Client: What surface of the P-type Cu(+) transporter does this minibinder cover?

The target sequence: MKIKNCLVRNLEAVETLGSTSVICSDKTGTLTQNRMTVAHMWYDGKVFGANTDETPNNPLITRRDMTPTWNYLANIIGLCNRAYFKENQTGINILDKECIGDASESALLKCYELEVGSALVLRNKYIKKSEIPFNSTNKFQVSVHDDPETDGHLLVMKGAPERILSRCTTYLLDGEEMQVTNDFSKDFNDAYMELGGMGERVLGFCMLQLPGETFPKGFEFNNEEVNFPLEGLCFVGLVSMLDPPRSNVPLAVSKCRTAGIKVIMVTGDHPITAKAIAKSVGIISEGSLTPEDVAEAETITINEIRAK

The starting design: SEKISIYTLVEMLKVLGFPELQKPFFQLFLEWQAEYAPDVDEDPDEDNLEEFLAYFVREMRRRGQ

In silico complex, binder last:
Amino acid sequence: MKIKNCLVRNLEAVETLGSTSVICSDKTGTLTQNRMTVAHMWYDGKVFGANTDETPNNPLITRRDMTPTWNYLANIIGLCNRAYFKENQTGINILDKECIGDASESALLKCYELEVGSALVLRNKYIKKSEIPFNSTNKFQVSVHDDPETDGHLLVMKGAPERILSRCTTYLLDGEEMQVTNDFSKDFNDAYMELGGMGERVLGFCMLQLPGETFPKGFEFNNEEVNFPLEGLCFVGLVSMLDPPRSNVPLAVSKCRTAGIKVIMVTGDHPITAKAIAKSVGIISEGSLTPEDVAEAETITINEIRAK
Amino acid sequence: SEKISIYTLVEMLKVLGFPELQKPFFQLFLEWQAEYAPDVDEDPDEDNLEEFLAYFVREMRRRGQ
């Protein structure tokens, strides 16, 4: 029997999934919250969970009071960030507030607000003087701020973790600058693999104090012919985020679960990608496969029309 | 062409019942990106994804996994 317009299937992986399983596509975004949320951070050689509890908490437990590195990371999260809250949201929980900005920057803004306080207060203290928007070639974003704590400026950068580390010569450990070593690069890679291996989007963060002798107050920054350093920076940390699942599900899914059918849910605009991943995994789990075996596995694909 | 986050794909492996493949999948993506696709970010389009998945299958088979 030829199987054509059905759910993605291979002999081994589909039998493991298909004996008790249904793959559901969420075309409307109702299976996840569609709300990117910070989940973990890595700094001072340690992975920390993000504070997602908006109920009153003992402020003595916050990690920012335990290490100077956190204070630098938090400032970068708040400053190298274009997102802001929409007006008239008093009384709405921070994680539920609507933002102007992309999903990653919105998650970072909420993280700052949960862990520290008002990002608006921070940004009014460190006035932005220049920025380099995200560039798909460089894969980073930079902003330069007036630094009220010095006679100079503060450069902050975020982006793809490996691109951020490659521009750094130092890193922070308990607030002290240390030279980047092979041992640090290994620890960085281990943390990056751990966080990304959980399916969490990872961003790297770094900074540079721009001394007033070279970059005094009123210095005219140029972001087209860049006249400030983008190398020799200080690595501060990693932050990871995810789009958490919704707690409620469609009635049809609940009925399948009540009947003892294992329901596997995927986000709605990726049914073709889910098939591609399932095929790849099925080929791998069947052991040694040749390029001809990969092509043959494609002919086993279930036709979606008949799955109606 | 449509783009999808590589992190969504890592999560799909867990959803499909293969959590042990999450870390090698992510590691191999970064290796493939660095070696063969330095212009591709963490949100590959469909063509880039097909190329990576072929690499992923090949490398996992070579490693006996």

Consultant: The binder's three helices lie across a largely hydrophobic surface, including the target's Y192 to G199 stretch and T273 to I284 region. A binder loop reaches the target's K139 and R201. All structures and outcomes here are computed, not measured, with each change judged by its predicted interface.

Client: Is the binder with F26->A + V40->F expected to keep, gain or lose binding?

Consultant: It is likely to lose a great deal. Originally, F26 rests against the target's Y192, M193 and G196, and V40 makes a backbone hydrogen bond to the target's K139. The variant cannot be placed reliably. Losing the aromatic ring could leave a hollow, but either change may be responsible.

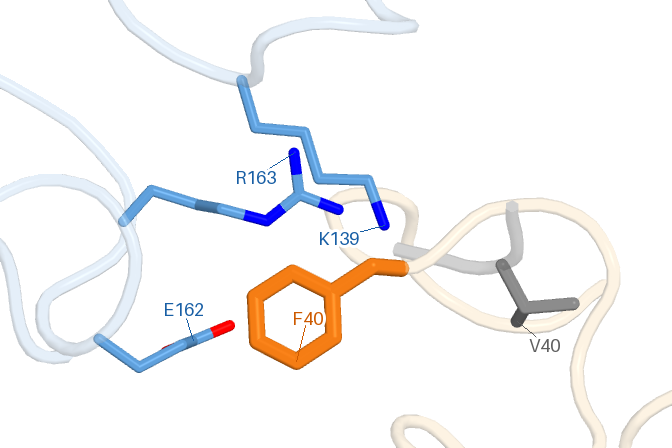
V40->F, overlaid on the earlier pose near K139, E162 and R163, with the old side chain gray, the new one orange and target residues blue. Throughout, dashed lines are the polar contacts of just the one model drawn; the text follows the consensus of the predictions, so the two can differ.

Client: Where is Q22->M predicted to belong: stronger binder, weaker binder or no change?

Consultant: No real change is predicted. In helix 2, glutamine only grazes the target's G197, while methionine settles against its M198. That hydrophobic pairing brings no clear benefit here, so the starting design remains the incumbent.

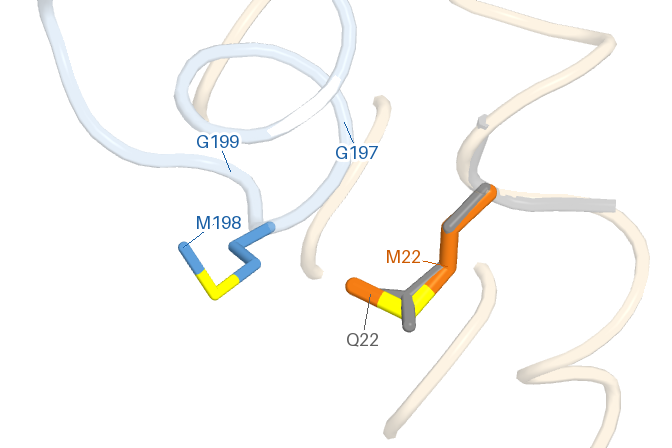
Q22->M beside the target's G197, M198 and G199.

Client: What's the verdict on F26->I + V57->M?

Consultant: Unfavourable, with weaker predicted binding. No dependable pose emerges to replace F26's contacts or those of V57, in helix 3, with the target's S280 and I284. Isoleucine may cover less surface than the ring, or methionine may crowd its site. Both designs replacing F26 suffer, though each carries a second change.

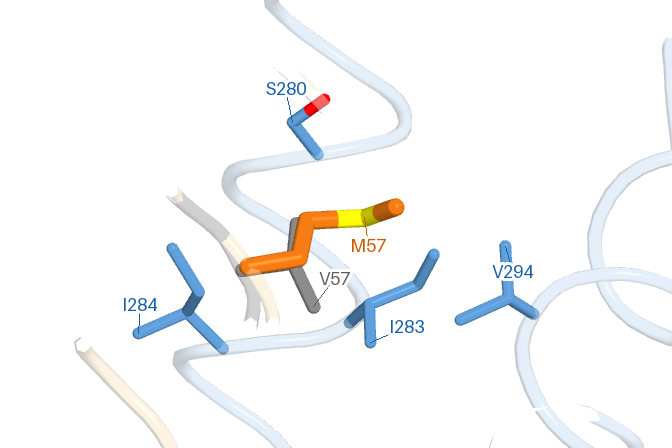
V57->M, overlaid on the earlier pose near the target's S280, I283 and I284.

Client: Relative to the incumbent, would L9->A be expected to raise or lower binding?

Consultant: Neither; it is predicted to stay about level. This helix 1 leucine touches the target's I277, whereas alanine finds no lasting partner. The binder shifts, bringing its E2, E11 and M12 against the target's K27, P245 and V249, respectively, which may compensate. The change is not kept.

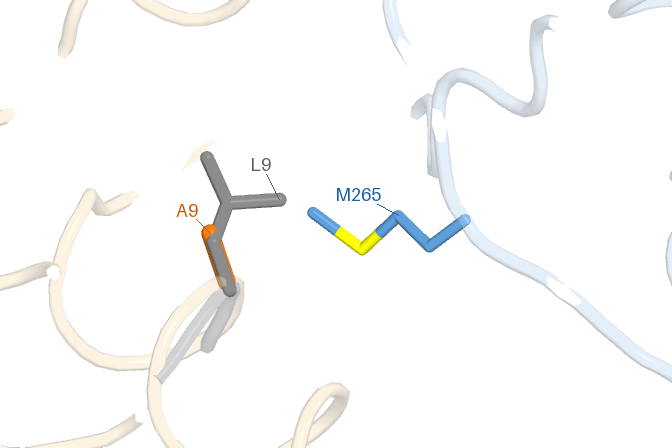
L9->A near the target's M265, with the old binder overlaid on the new pose.

Client: Is M12->F + Q22->R predicted to out-bind the incumbent?

Consultant: No, the prediction is roughly a tie. Phenylalanine keeps M12's contact with the target's A274 and adds I277. Arginine goes beyond glutamine's glancing touch, hydrogen bonding to the target's backbone at G197 and M198. These added contacts bring no clear gain, so neither change stays.

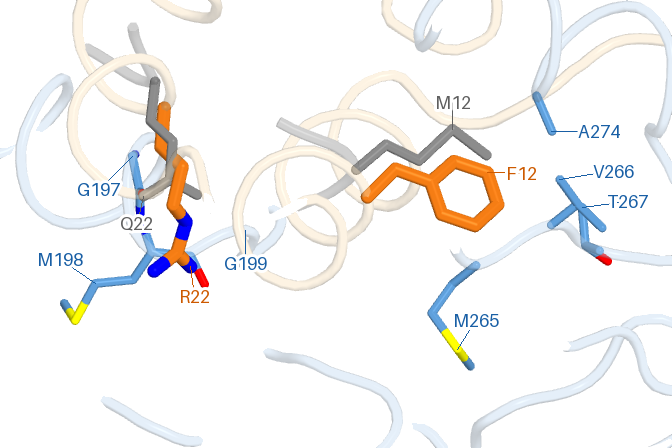
M12->F + Q22->R, with target residues including G197, M198 and A274.

Client: Should I expect Y7->R + L53->Y to keep, gain or lose binding?

Consultant: Expect a large loss. In the incumbent, Y7 lies over the target's G196, G199, E200 and R201, and L53 meets its A276 and I277. The variant's placement is uncertain. Arginine might be repelled by R201, and tyrosine might overfill the leucine's site, but their effects cannot be separated.

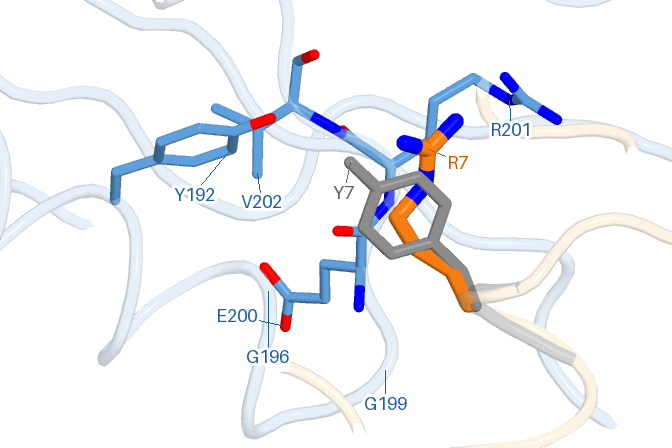
Y7->R, overlaid on the earlier pose near the target's G196, G199, E200 and R201.

Client: Which bin is Q33->R expected to fall into: stronger, weaker or unchanged?

Consultant: Stronger, by prediction. This helix 2 glutamine only skims the target's K139 and E162. Arginine, longer and positively charged, forms a salt bridge with E162, which plausibly explains the gain. The binder's V15 and L16 also reach the target's M265. This design becomes the incumbent.

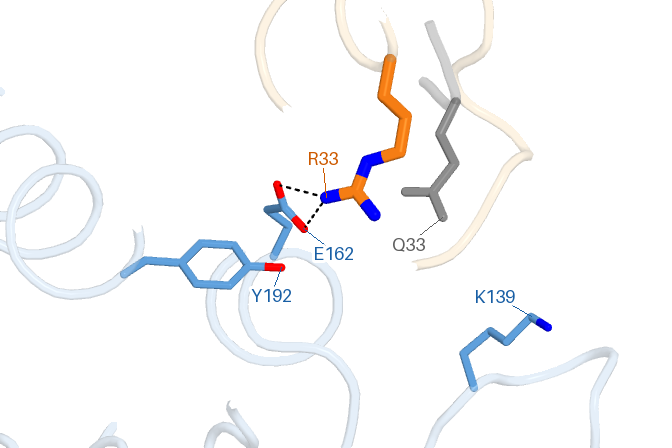
Q33->R beside the target's K139, E162 and Y192.

Client: And the verdict on Q22->E?

Consultant: Unfavourable: computed binding weakens. Like glutamine, glutamate makes only faint contact, here with the target's G197 and M198, and the binder's V10 loses G197. Backbone carbonyls there may disfavour a negative charge, which would fit the tolerance of methionine and arginine. The incumbent stands.

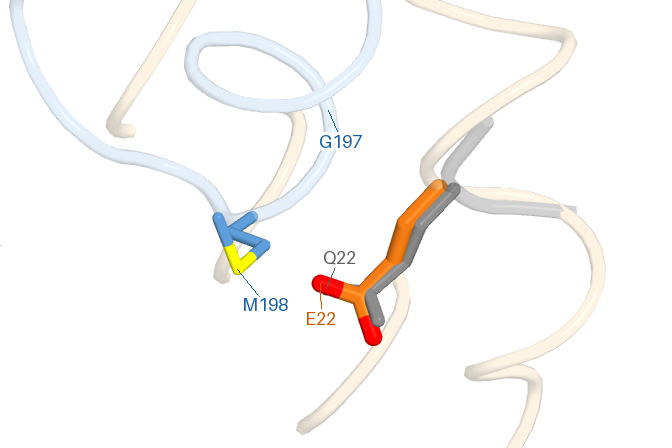
Q22->E beside the target's G197 and M198.

Client: Would E46->R be expected to raise or lower binding?

Consultant: Lower it, most likely. Either side chain at this helix 3 position just brushes the target's I272, so the contacts don't explain the loss. E46 stays.

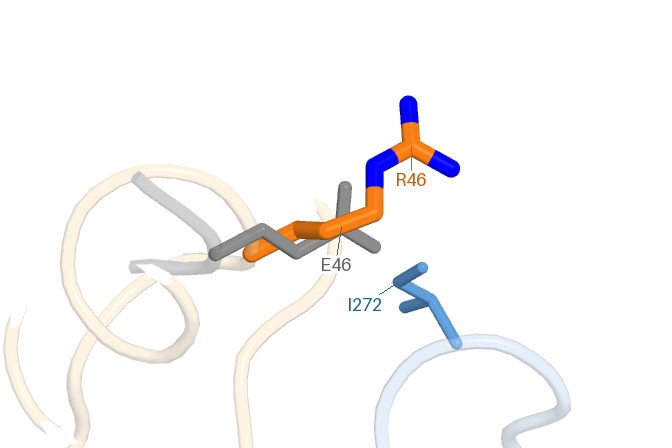
E46->R beside the target's I272.

Client: Can E11->R + Q22->M beat the incumbent?

Consultant: Yes, it is predicted to. E11, in helix 1, hardly reaches the target's M198 and G199, whereas arginine lies against G199 and hydrogen bonds to its backbone. M22 again meets the target's M198. Since Q22->M alone ties in the starting design, arginine may matter more, but it is never tried separately. Both changes join R33 in the new incumbent.

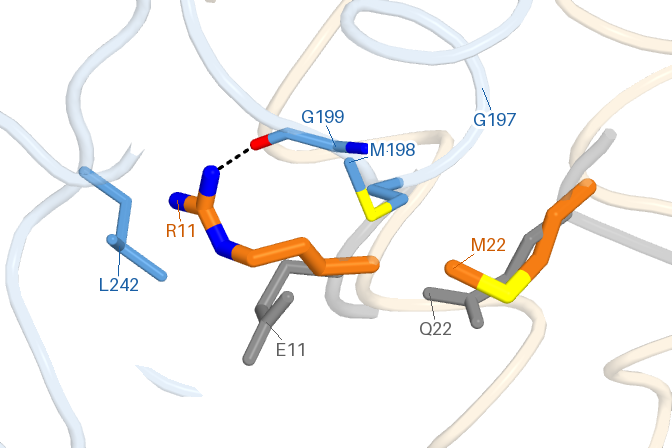
E11->R + Q22->M near the target's G197, M198, G199 and L242.

Client: Is V10->P + L16->D expected to keep, gain or lose binding?

Consultant: Likely to lose it heavily. V10 covers the target's G197 and G199, and L16 nestles among its I264, I277 and A278. The variant has no trustworthy pose. Proline could disrupt helix 1, and aspartate would put a charge among hydrophobic groups; either might suffice.

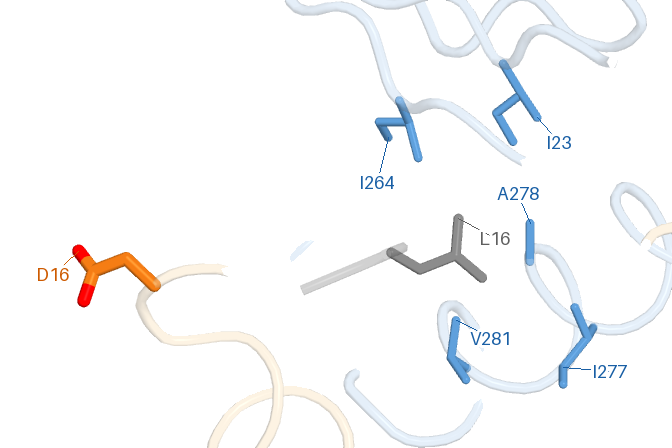
L16->D, overlaid on the earlier pose near the target's I264, I277, A278 and V281.

Client: How do the predictions sort E42->D: stronger, weaker or no change?

Consultant: As a predicted stronger binder. In the incumbent, this loop glutamate hydrogen bonds to the target's Y192 but sits near its like-charged E162. The shorter aspartate instead forms a salt bridge with the target's R201, as E42 does in the starting design. Trading repulsion for attraction probably helps, even though the binder's R33 now lies near the target's positive K139. This becomes the incumbent.

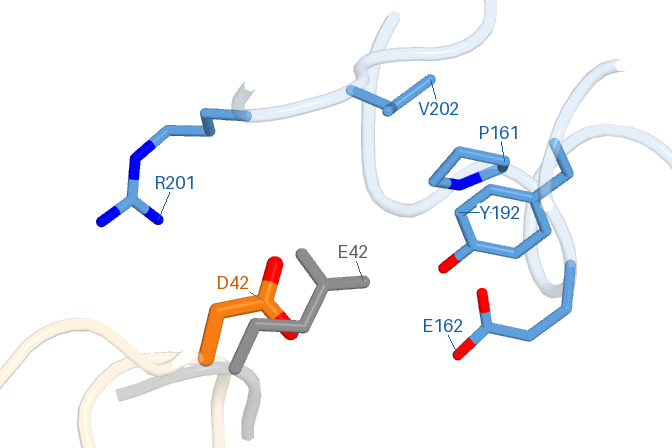
E42->D among the target's E162, Y192 and R201.

Client: What's the verdict on K23->S + M60->D?

Consultant: Unfavourable, with weaker binding expected. K23 lightly touches the target's M193, E194 and G197; serine skims only G197. Aspartate still meets the target's I284, but presumably suits it less than methionine. The binder moves, gaining hydrogen bonds to the target's D243, while its L13 and F18 lose contacts. Neither change can be singled out.

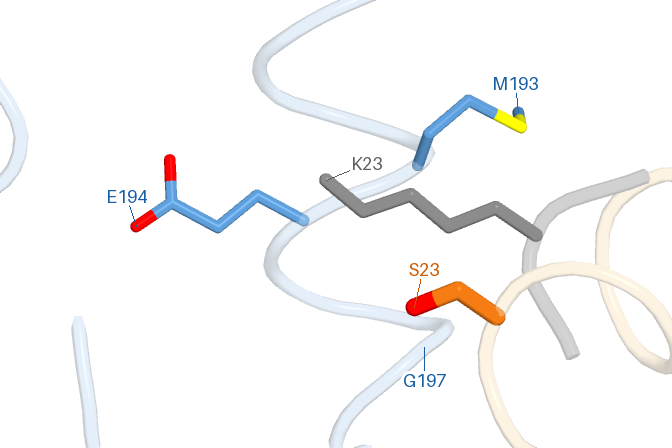
K23->S beside the target's M193, E194 and G197.

Client: Compared with the incumbent, is V40->Q predicted to raise or lower binding?

Consultant: Neither, most likely. The binder's backbone hydrogen bonds to the target's K139 from V40 and P38 give way to one from D39, and glutamine only grazes K139. Because the loop binds through its backbone, it may tolerate this side chain. V40 stays.

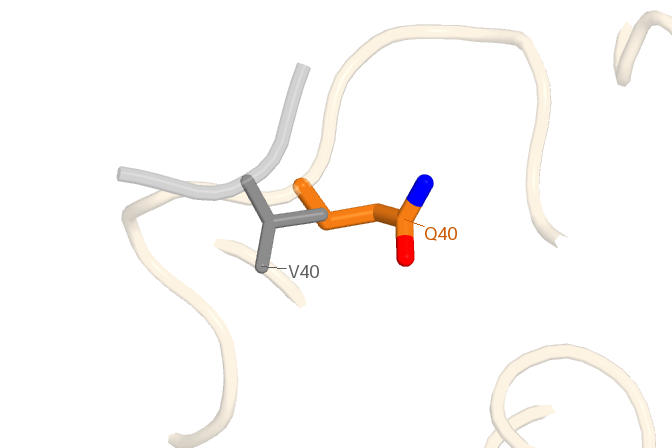
V40->Q, with no target residue close enough to be drawn.

Client: Which design is best overall?

Consultant: The one carrying E11->R + Q22->M + Q33->R + E42->D. It is predicted to bind far better than the start, with a confidently modelled interface.

Its sequence: SEKISIYTLVRMLKVLGFPELMKPFFQLFLEWRAEYAPDVDDDPDEDNLEEFLAYFVREMRRRGQ

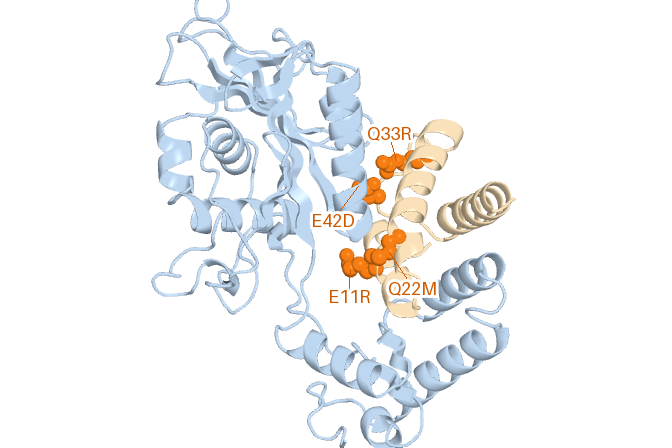
The final complex, with the target pale blue, the binder pale orange and side chains differing from the start as orange spheres.

Client: So what does this target want from a binder?

Consultant: The predictions favor a hydrophobic core with well-placed charges around it. The binder's aromatic Y7 and F26 cover the target's Y192 to R201 stretch, helped by V10, M22 and L30. Its nonpolar L13, L16, F18, L53, V57 and M60 cover the target's A276 to I284 region. Evidence for these positions comes from contacts and mostly paired changes, so individual importance is uncertain.

At the rim, the predictions favor arginine at binder position 33 for the target's E162, short acidic side chains at 42 and 43 for its R201, and probably arginine at 11 for its G199 backbone.

They disfavor glutamate at binder position 22 and arginine at 46. More tentatively, they argue against replacing Y7 or F26, enlarging L53 or V57, putting proline in helix 1, or placing aspartate at hydrophobic positions 16 and 60.